Biochemist: The target is the global nitrogen regulator of Synechococcus elongatus: MLANENSLLTMFRELGSGKLPLQIEQFERGKTIFFPGDPAERVYLLVKGAVKLSRVYESGEEITVALLRENSVFGVLSLLTGQRSDRFYHAVAFTPVQLFSVPIEFMQKALIERPELANVMLQGLSSRILQTEMMIETLAHRDMGSRLVSFLLILCRDFGIPSPDGITIDLKLSHQAIAEAIGSTRVTVTRLLGDLRESKLIAIHKKRITVFNPVALSQQFS

The starting design is an 82-residue minibinder: GKQEKIDKLVDFMKEQVASGRSPFTPEENEKIIDFQEEAMKVLSNESLEELFRRAQEVQRKSDVLEFLKLFNRIFISPLLRR

Predicted structure:
Amino acid sequence: MLANENSLLTMFRELGSGKLPLQIEQFERGKTIFFPGDPAERVYLLVKGAVKLSRVYESGEEITVALLRENSVFGVLSLLTGQRSDRFYHAVAFTPVQLFSVPIEFMQKALIERPELANVMLQGLSSRILQTEMMIETLAHRDMGSRLVSFLLILCRDFGIPSPDGITIDLKLSHQAIAEAIGSTRVTVTRLLGDLRESKLIAIHKKRITVFNPVALSQQFS
Amino acid sequence: GKQEKIDKLVDFMKEQVASGRSPFTPEENEKIIDFQEEAMKVLSNESLEELFRRAQEVQRKSDVLEFLKLFNRIFISPLLRR
């Protein structure tokens, strides 16, 4: 998987150095990259930060389907059809992000002309599917404490940096952003994080969460 | 056996630290390596084999942080079940 994400970055950089129309885009936390219903015209690679993909229903309810880490590809549904389609997901910068983007027709052409890139893309899509499966399992928890624990473990896996005391999630996280990701409220997330701190399972310093013992955390609220 | 693979992985981390390929202080490196060694003891044999195999693919010039990120993926993934 690590080699997979590095292979995607290499592929996009090679496409850009060949004078293809690669663009560098940046979004502040909370900004929309694309809305459902927007024309699907570009494929994206997440270079820095985290992106939330969600489904938005007519009720206004929003369900997170993936939290993408660096070197994730997204905006790819139209690659297979060869025809214009609308965005299915809402894509939002979960943190400040930097993206590479390429027009979808150029990506389609590149994949046809250089079949070795298709294997790199397939590996990226497999990783993307696994990210969605992990969120499905997280949201399947009925208890909000269990959802938060599962989400924090995903963050440890995908954004964790080992530290002397455990694993520090290398993201600045607001309680509101966490609440939106797991379908909770800011007040509930604040209370639950407080409970985890009192149990000495986590620490929070400069908006970064350190998980002292991931095994012990995984057993909380079960 | 399992302990031999753990010893080799600990030695790899120590080599990277000794070569200056770590963003951590000497005291931090010692504690991090101790934590990683204990965590490796609780991995399944399958997870440890996967870590060992993937660690061999890490370039010798990579710092210890790249190995630790790989470890996190393998260590945490089983915990994401109910």

Where do they meet?

Structural biologist: Mostly along the binder's fourth helix. Its Phe75, Ile76, Leu79 and Leu80 cover a hydrophobic target surface that includes Met134, Leu153, Ile154, Pro214 and Val215. The binder's second helix lies against the target loop around Pro164. All structures and outcomes here are computed predictions, with no confirmation by experiment.

Biochemist: The first round changes the binder's Phe35 to Asn, Asn72 to Asp and Ile76 to Val. What happens?

Structural biologist: It ranks far lower than the start, which remains the incumbent, our best design so far. Originally, Phe35 touches target Gly166, Asn72 hydrogen-bonds to the backbone of target Gly160, and Ile76 nestles among target Leu153, Cys156, Arg157, Ile167 and Pro214. The edited binder cannot be placed reliably, and this round cannot apportion blame.

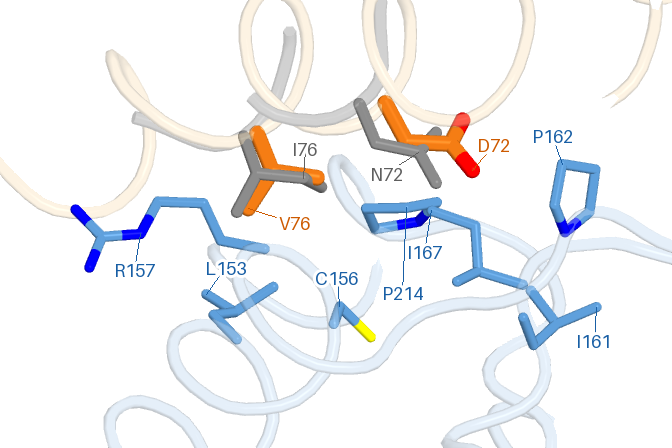
Ile76 to Val and Asn72 to Asp near target Leu153, Ile167 and Pro214, with old side chains gray, new ones orange and target residues blue. In every panel, a dashed line is a polar contact in that particular model; a bond that most other predictions lack is treated as absent in the text.

Biochemist: What about Phe35 to Ser with Asn72 to Tyr?

Structural biologist: The ranking is about level, so the incumbent stays. Small Ser35 loses the contact with target Gly166. Tyr72 trades the backbone hydrogen bond for contact with target Gly160, Ile161 and Pro162, still touching Ile167. Gains and losses may cancel.

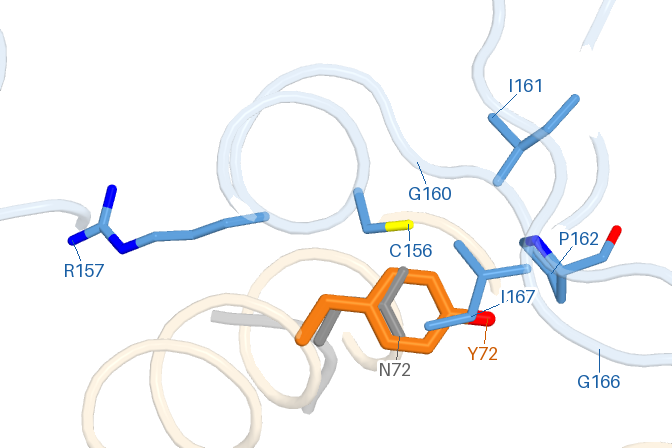
Asn72 to Tyr beside target Gly160, Ile161, Pro162 and Ile167.

Biochemist: And Phe35 to Val, Gln36 to Val and Arg82 to Ile?

Structural biologist: Again about the same, and none is kept. Val35 only grazes target Pro164, and position 36 stays off the interface. At the binder's tip, Arg82 brushes target His141, whereas Ile82 rests against target Leu130, Met134 and Glu137. Despite that added hydrophobic contact, the set gains nothing.

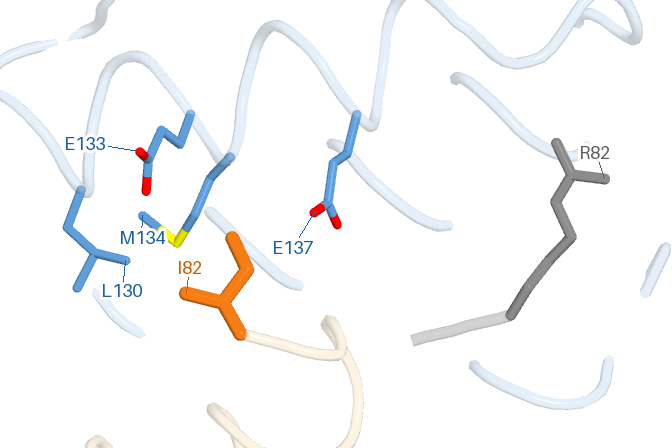
Arg82 to Ile near target Leu130, Met134 and Glu137, with the old binder overlaid on the new pose.

Biochemist: How do Glu66 to Ile and Arg73 to Ile fare?

Structural biologist: By the model, that design is far less likely to bind. Both sit in the fourth helix. Glu66 has no lasting target contact, while Arg73 lies against target Leu2 and Arg157 and forms a salt bridge with Asp158. No dependable pose emerges to show what the isoleucines do.

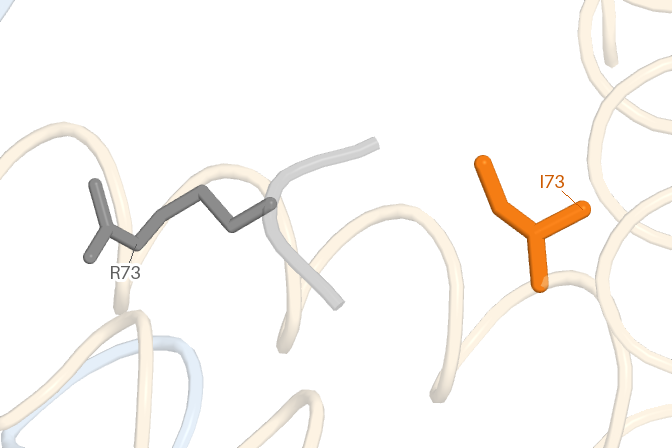
Arg73 to Ile, with the old binder overlaid on the new pose and no target residue near enough to draw.

Biochemist: Suppose Arg73 goes to Phe and Leu80 to Asp.

Structural biologist: This ranks far lower too, with no trustworthy placement. Leu80 normally sits against target Met134, Leu153 and Ile154, where burying a carboxylate would plausibly be costly. But Arg73 is lost as well, so neither edit is isolated.

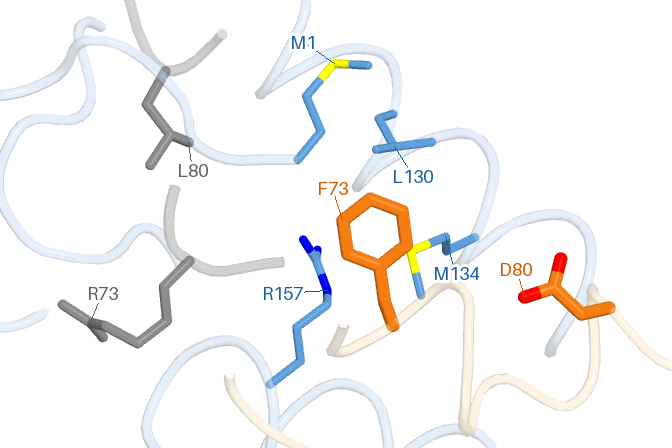
Arg73 to Phe and Leu80 to Asp with target Met134 and Arg157, the old binder overlaid on the new pose.

Biochemist: Next, Asp11 to Asn, Met40 to Phe and Ile76 to Val?

Structural biologist: It ranks lower. Positions 11 and 40, in the first and second helices, make no steady target contact before or after. Val76 keeps target Leu153 and Arg157 but no longer reaches Cys156, Ile167 or Pro214. One carbon shorter, valine may underfill the pocket, though the other edits could contribute.

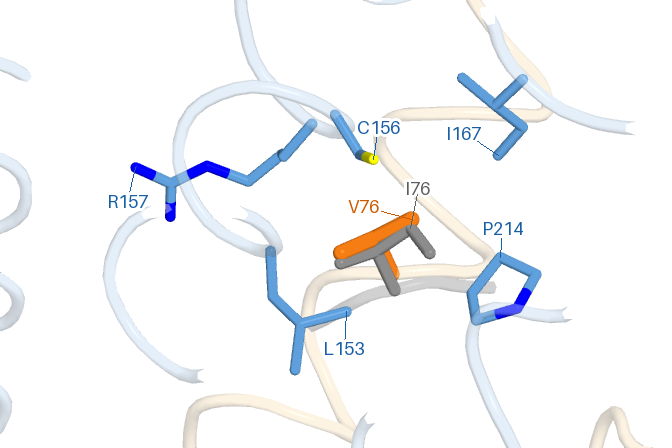
Ile76 to Val among target Leu153, Cys156, Arg157, Ile167 and Pro214.

Biochemist: What does Asn72 to Asp do alone?

Structural biologist: It makes binding less likely, by the model. Asp72 still touches target Ile167 but loses the hydrogen bond to Gly160, and it lacks asparagine's donor group. Since the tyrosine design also loses that bond yet holds level, I suspect the trouble is a negative charge against the target's backbone.

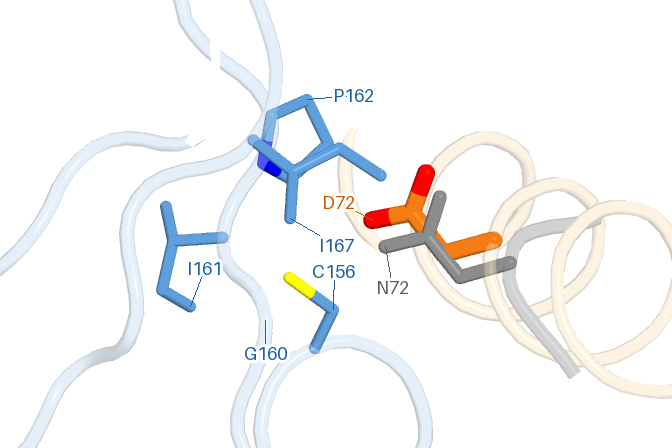
Asn72 to Asp beside target Cys156, Gly160 and Ile167.

Biochemist: And Leu68 to Tyr with Leu80 to Tyr?

Structural biologist: They roughly tie with the incumbent and are set aside. In the fourth helix, Tyr68 meets target Pro162 as leucine does. Tyr80 retains target Met134, Leu153 and Ile154, adding a hydrogen bond to Glu137 and a backbone one to Ser150. There appears to be room for a ring, without evident benefit.

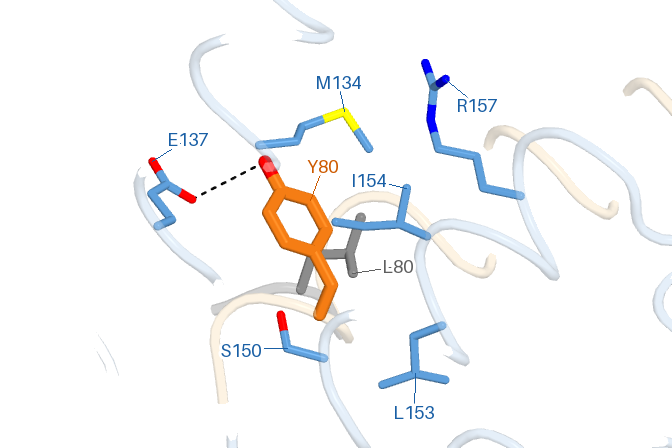
Leu80 to Tyr among target Met134, Glu137, Ser150, Leu153 and Ile154.

Biochemist: What about Phe35 to Gln, Gln36 to Ile and Gln59 to Asn?

Structural biologist: That ranks slightly higher and becomes the incumbent. Where Phe35 leans on target Gly166, Gln35 hydrogen-bonds to the backbone of target Pro164. A flexible amide may suit a loop with available backbone groups. Position 36 and loop position 59 remain off the interface, but the credit belongs to the set.

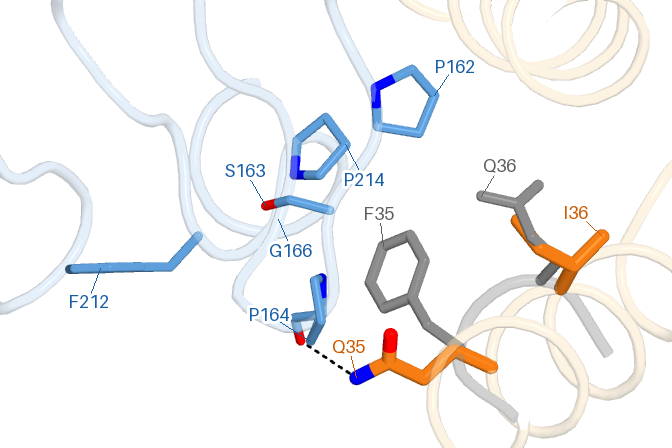
Phe35 to Gln and Gln36 to Ile near target Pro164 and Gly166.

Biochemist: From there, Arg73 to Asp?

Structural biologist: It ranks slightly lower, so arginine stays. Arg73 pairs with target Asp158 but sits near the positive Arg69 and Arg157. Asp73 pairs with target Arg69 instead but approaches the negative Glu5 and Asp158. Either charge meets both attraction and repulsion, which may explain the small effect.

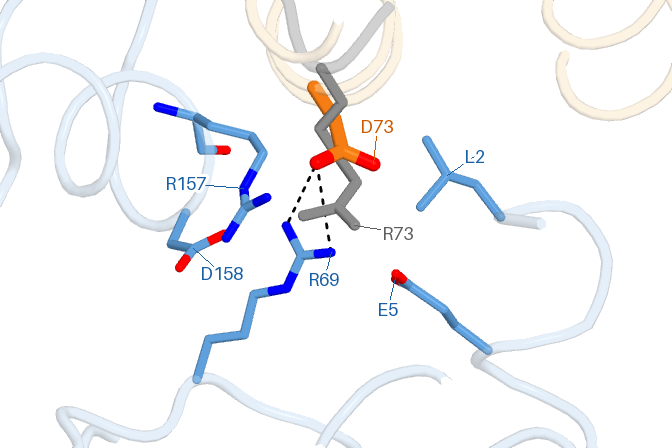
Arg73 to Asp amid target Glu5, Arg69, Arg157 and Asp158.

Biochemist: How about Leu68 to Phe and Ser77 to Asp?

Structural biologist: The model finds this more likely to bind, and both edits carry forward. Ser77, in the fourth helix, only skims target Arg157, whereas Asp77 lies against it and forms a salt bridge. Phe68 preserves the contact with target Pro162. The charge pair is a tempting explanation, although the ring may help too.

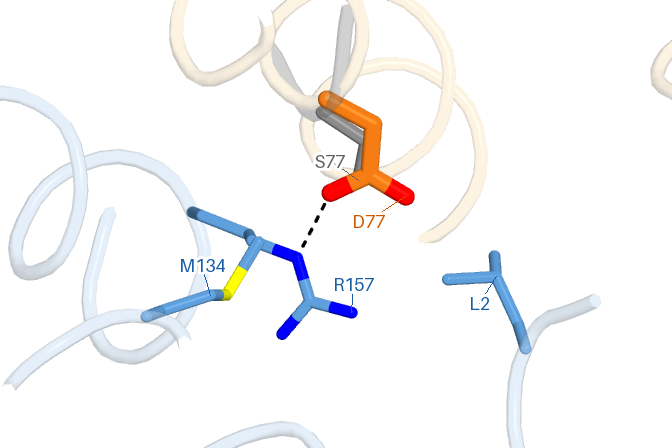
Ser77 to Asp with target Leu2, Met134 and Arg157.

Biochemist: And Ile74 to Val?

Structural biologist: It ranks slightly higher, giving a new incumbent. Although on the fourth helix, neither side chain consistently touches the target, so contacts don't explain the gain.

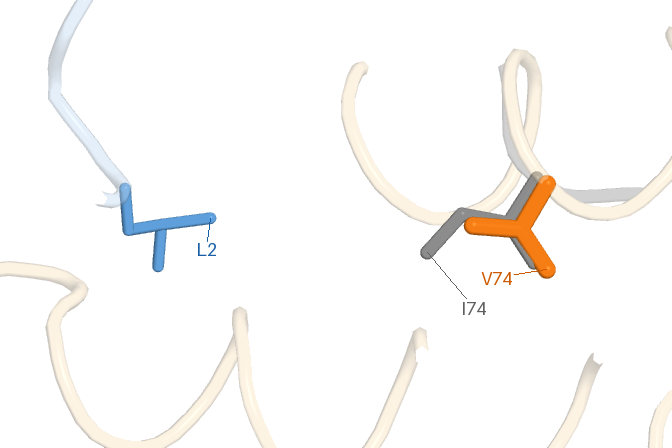
Ile74 to Val near target Leu2.

Biochemist: In the third helix, what does Ser47 to Glu do?

Structural biologist: The design ranks far lower. Neither residue steadily contacts the target. Elsewhere, binder Phe24 and Ile32 lose target Pro162, and binder Gln35 loses its backbone hydrogen bond, which in this incumbent goes to target Gly166. Other contacts appear, including binder Val42 with target Val215. That suggests a shifted fit, but the cause is unclear.

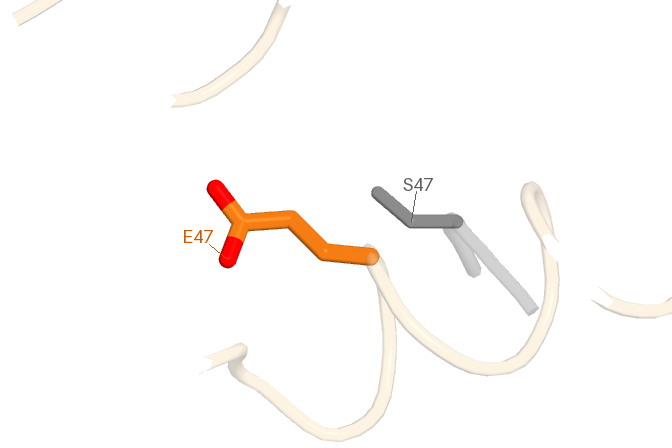
Ser47 to Glu, with no target residue near enough to draw.

Biochemist: And Glu57 to Phe, in the same helix?

Structural biologist: It probably ranks lower, and the incumbent stands. Both side chains touch target Leu2. Binder Arg81 gains a salt bridge with target Glu137, but binder Glu28, Lys31 and Gln35 let go of the target loop at Pro164 and Gly166, which may outweigh it.

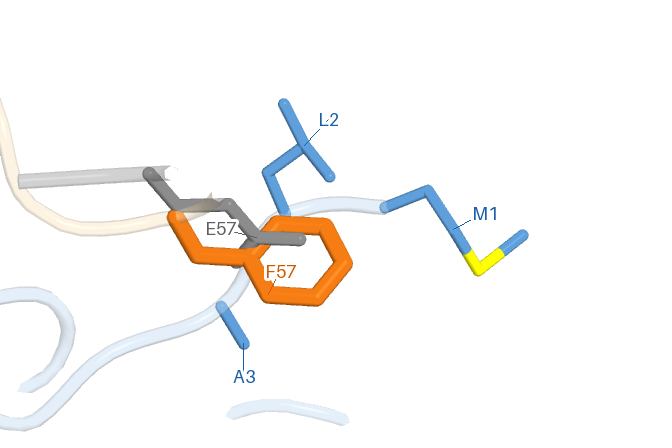
Glu57 to Phe beside target Met1, Leu2 and Ala3.

Biochemist: What happens with Phe75 to Trp?

Structural biologist: Binding becomes less likely, by the model. Trp75 keeps target Pro214 and Val215 and adds Ile167. However, binder Gln35 loses its hydrogen bond, and binder Asp77 no longer nestles against target Arg157. The larger ring may nudge other contacts out of place.

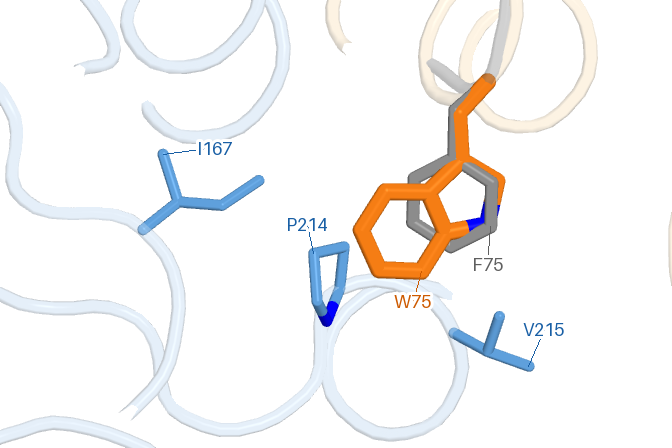
Phe75 to Trp against target Ile167, Pro214 and Val215.

Biochemist: And Val42 to Leu, Asn45 to Leu and Ser47 to Glu?

Structural biologist: Together they rank lower and are dropped. In the second helix, Leu42 just reaches target Val215, which the incumbent's valine does not steadily touch. Positions 45 and 47 stay clear of the target. Binder Phe75 loses target Val215, and the Gln35 hydrogen bond disappears again. Glu47 is a suspect, given its result alone.

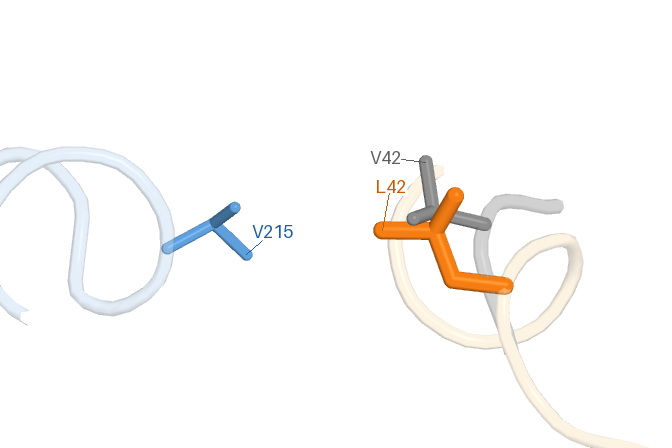
Val42 to Leu near target Val215.

Biochemist: Which design comes out best overall?

Structural biologist: The one carrying Phe35 to Gln, Gln36 to Ile, Gln59 to Asn, Leu68 to Phe, Ile74 to Val and Ser77 to Asp. It ranks far higher than the start, with moderate confidence in its predicted interface.

Its sequence is: GKQEKIDKLVDFMKEQVASGRSPFTPEENEKIIDQIEEAMKVLSNESLEELFRRAQEVNRKSDVLEFFKLFNRVFIDPLLRR

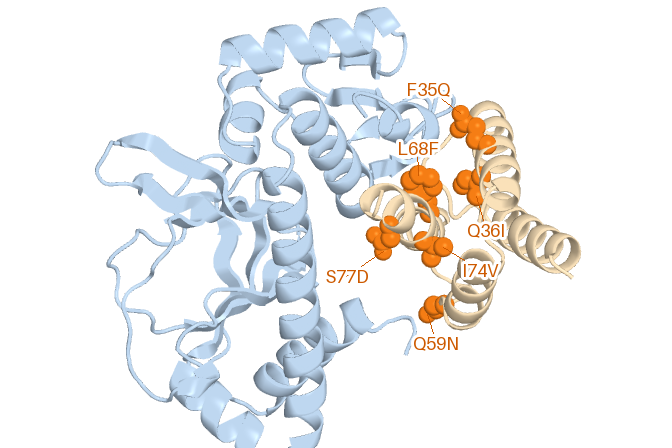
The whole final complex, with the target pale blue, the binder pale orange and side chains that differ from the start as orange spheres.

Biochemist: So what does this target want from a binder?

Structural biologist: The predictions favor a hydrophobic face on the fourth helix: Ile76 against target Leu153 and Pro214, Phe75 and Leu79 over target Pro214 and Val215, and Leu80 by target Met134 and Ile154. Around it, they favor neutral Asn72 bonding to the target backbone, now at Cys156, and arginine narrowly over aspartate at binder position 73. They also favor Phe68 on target Pro162, acidic Asp77 facing target Arg157, and the Gln35 amide reaching the target loop, though each arrives alongside other edits.

On the binder, they disfavor aspartate at 72, tryptophan at 75 and glutamate at 47. Judging only from combined edits, they also argue against valine at 76, aspartate at 80 and hydrophobic replacements at 73.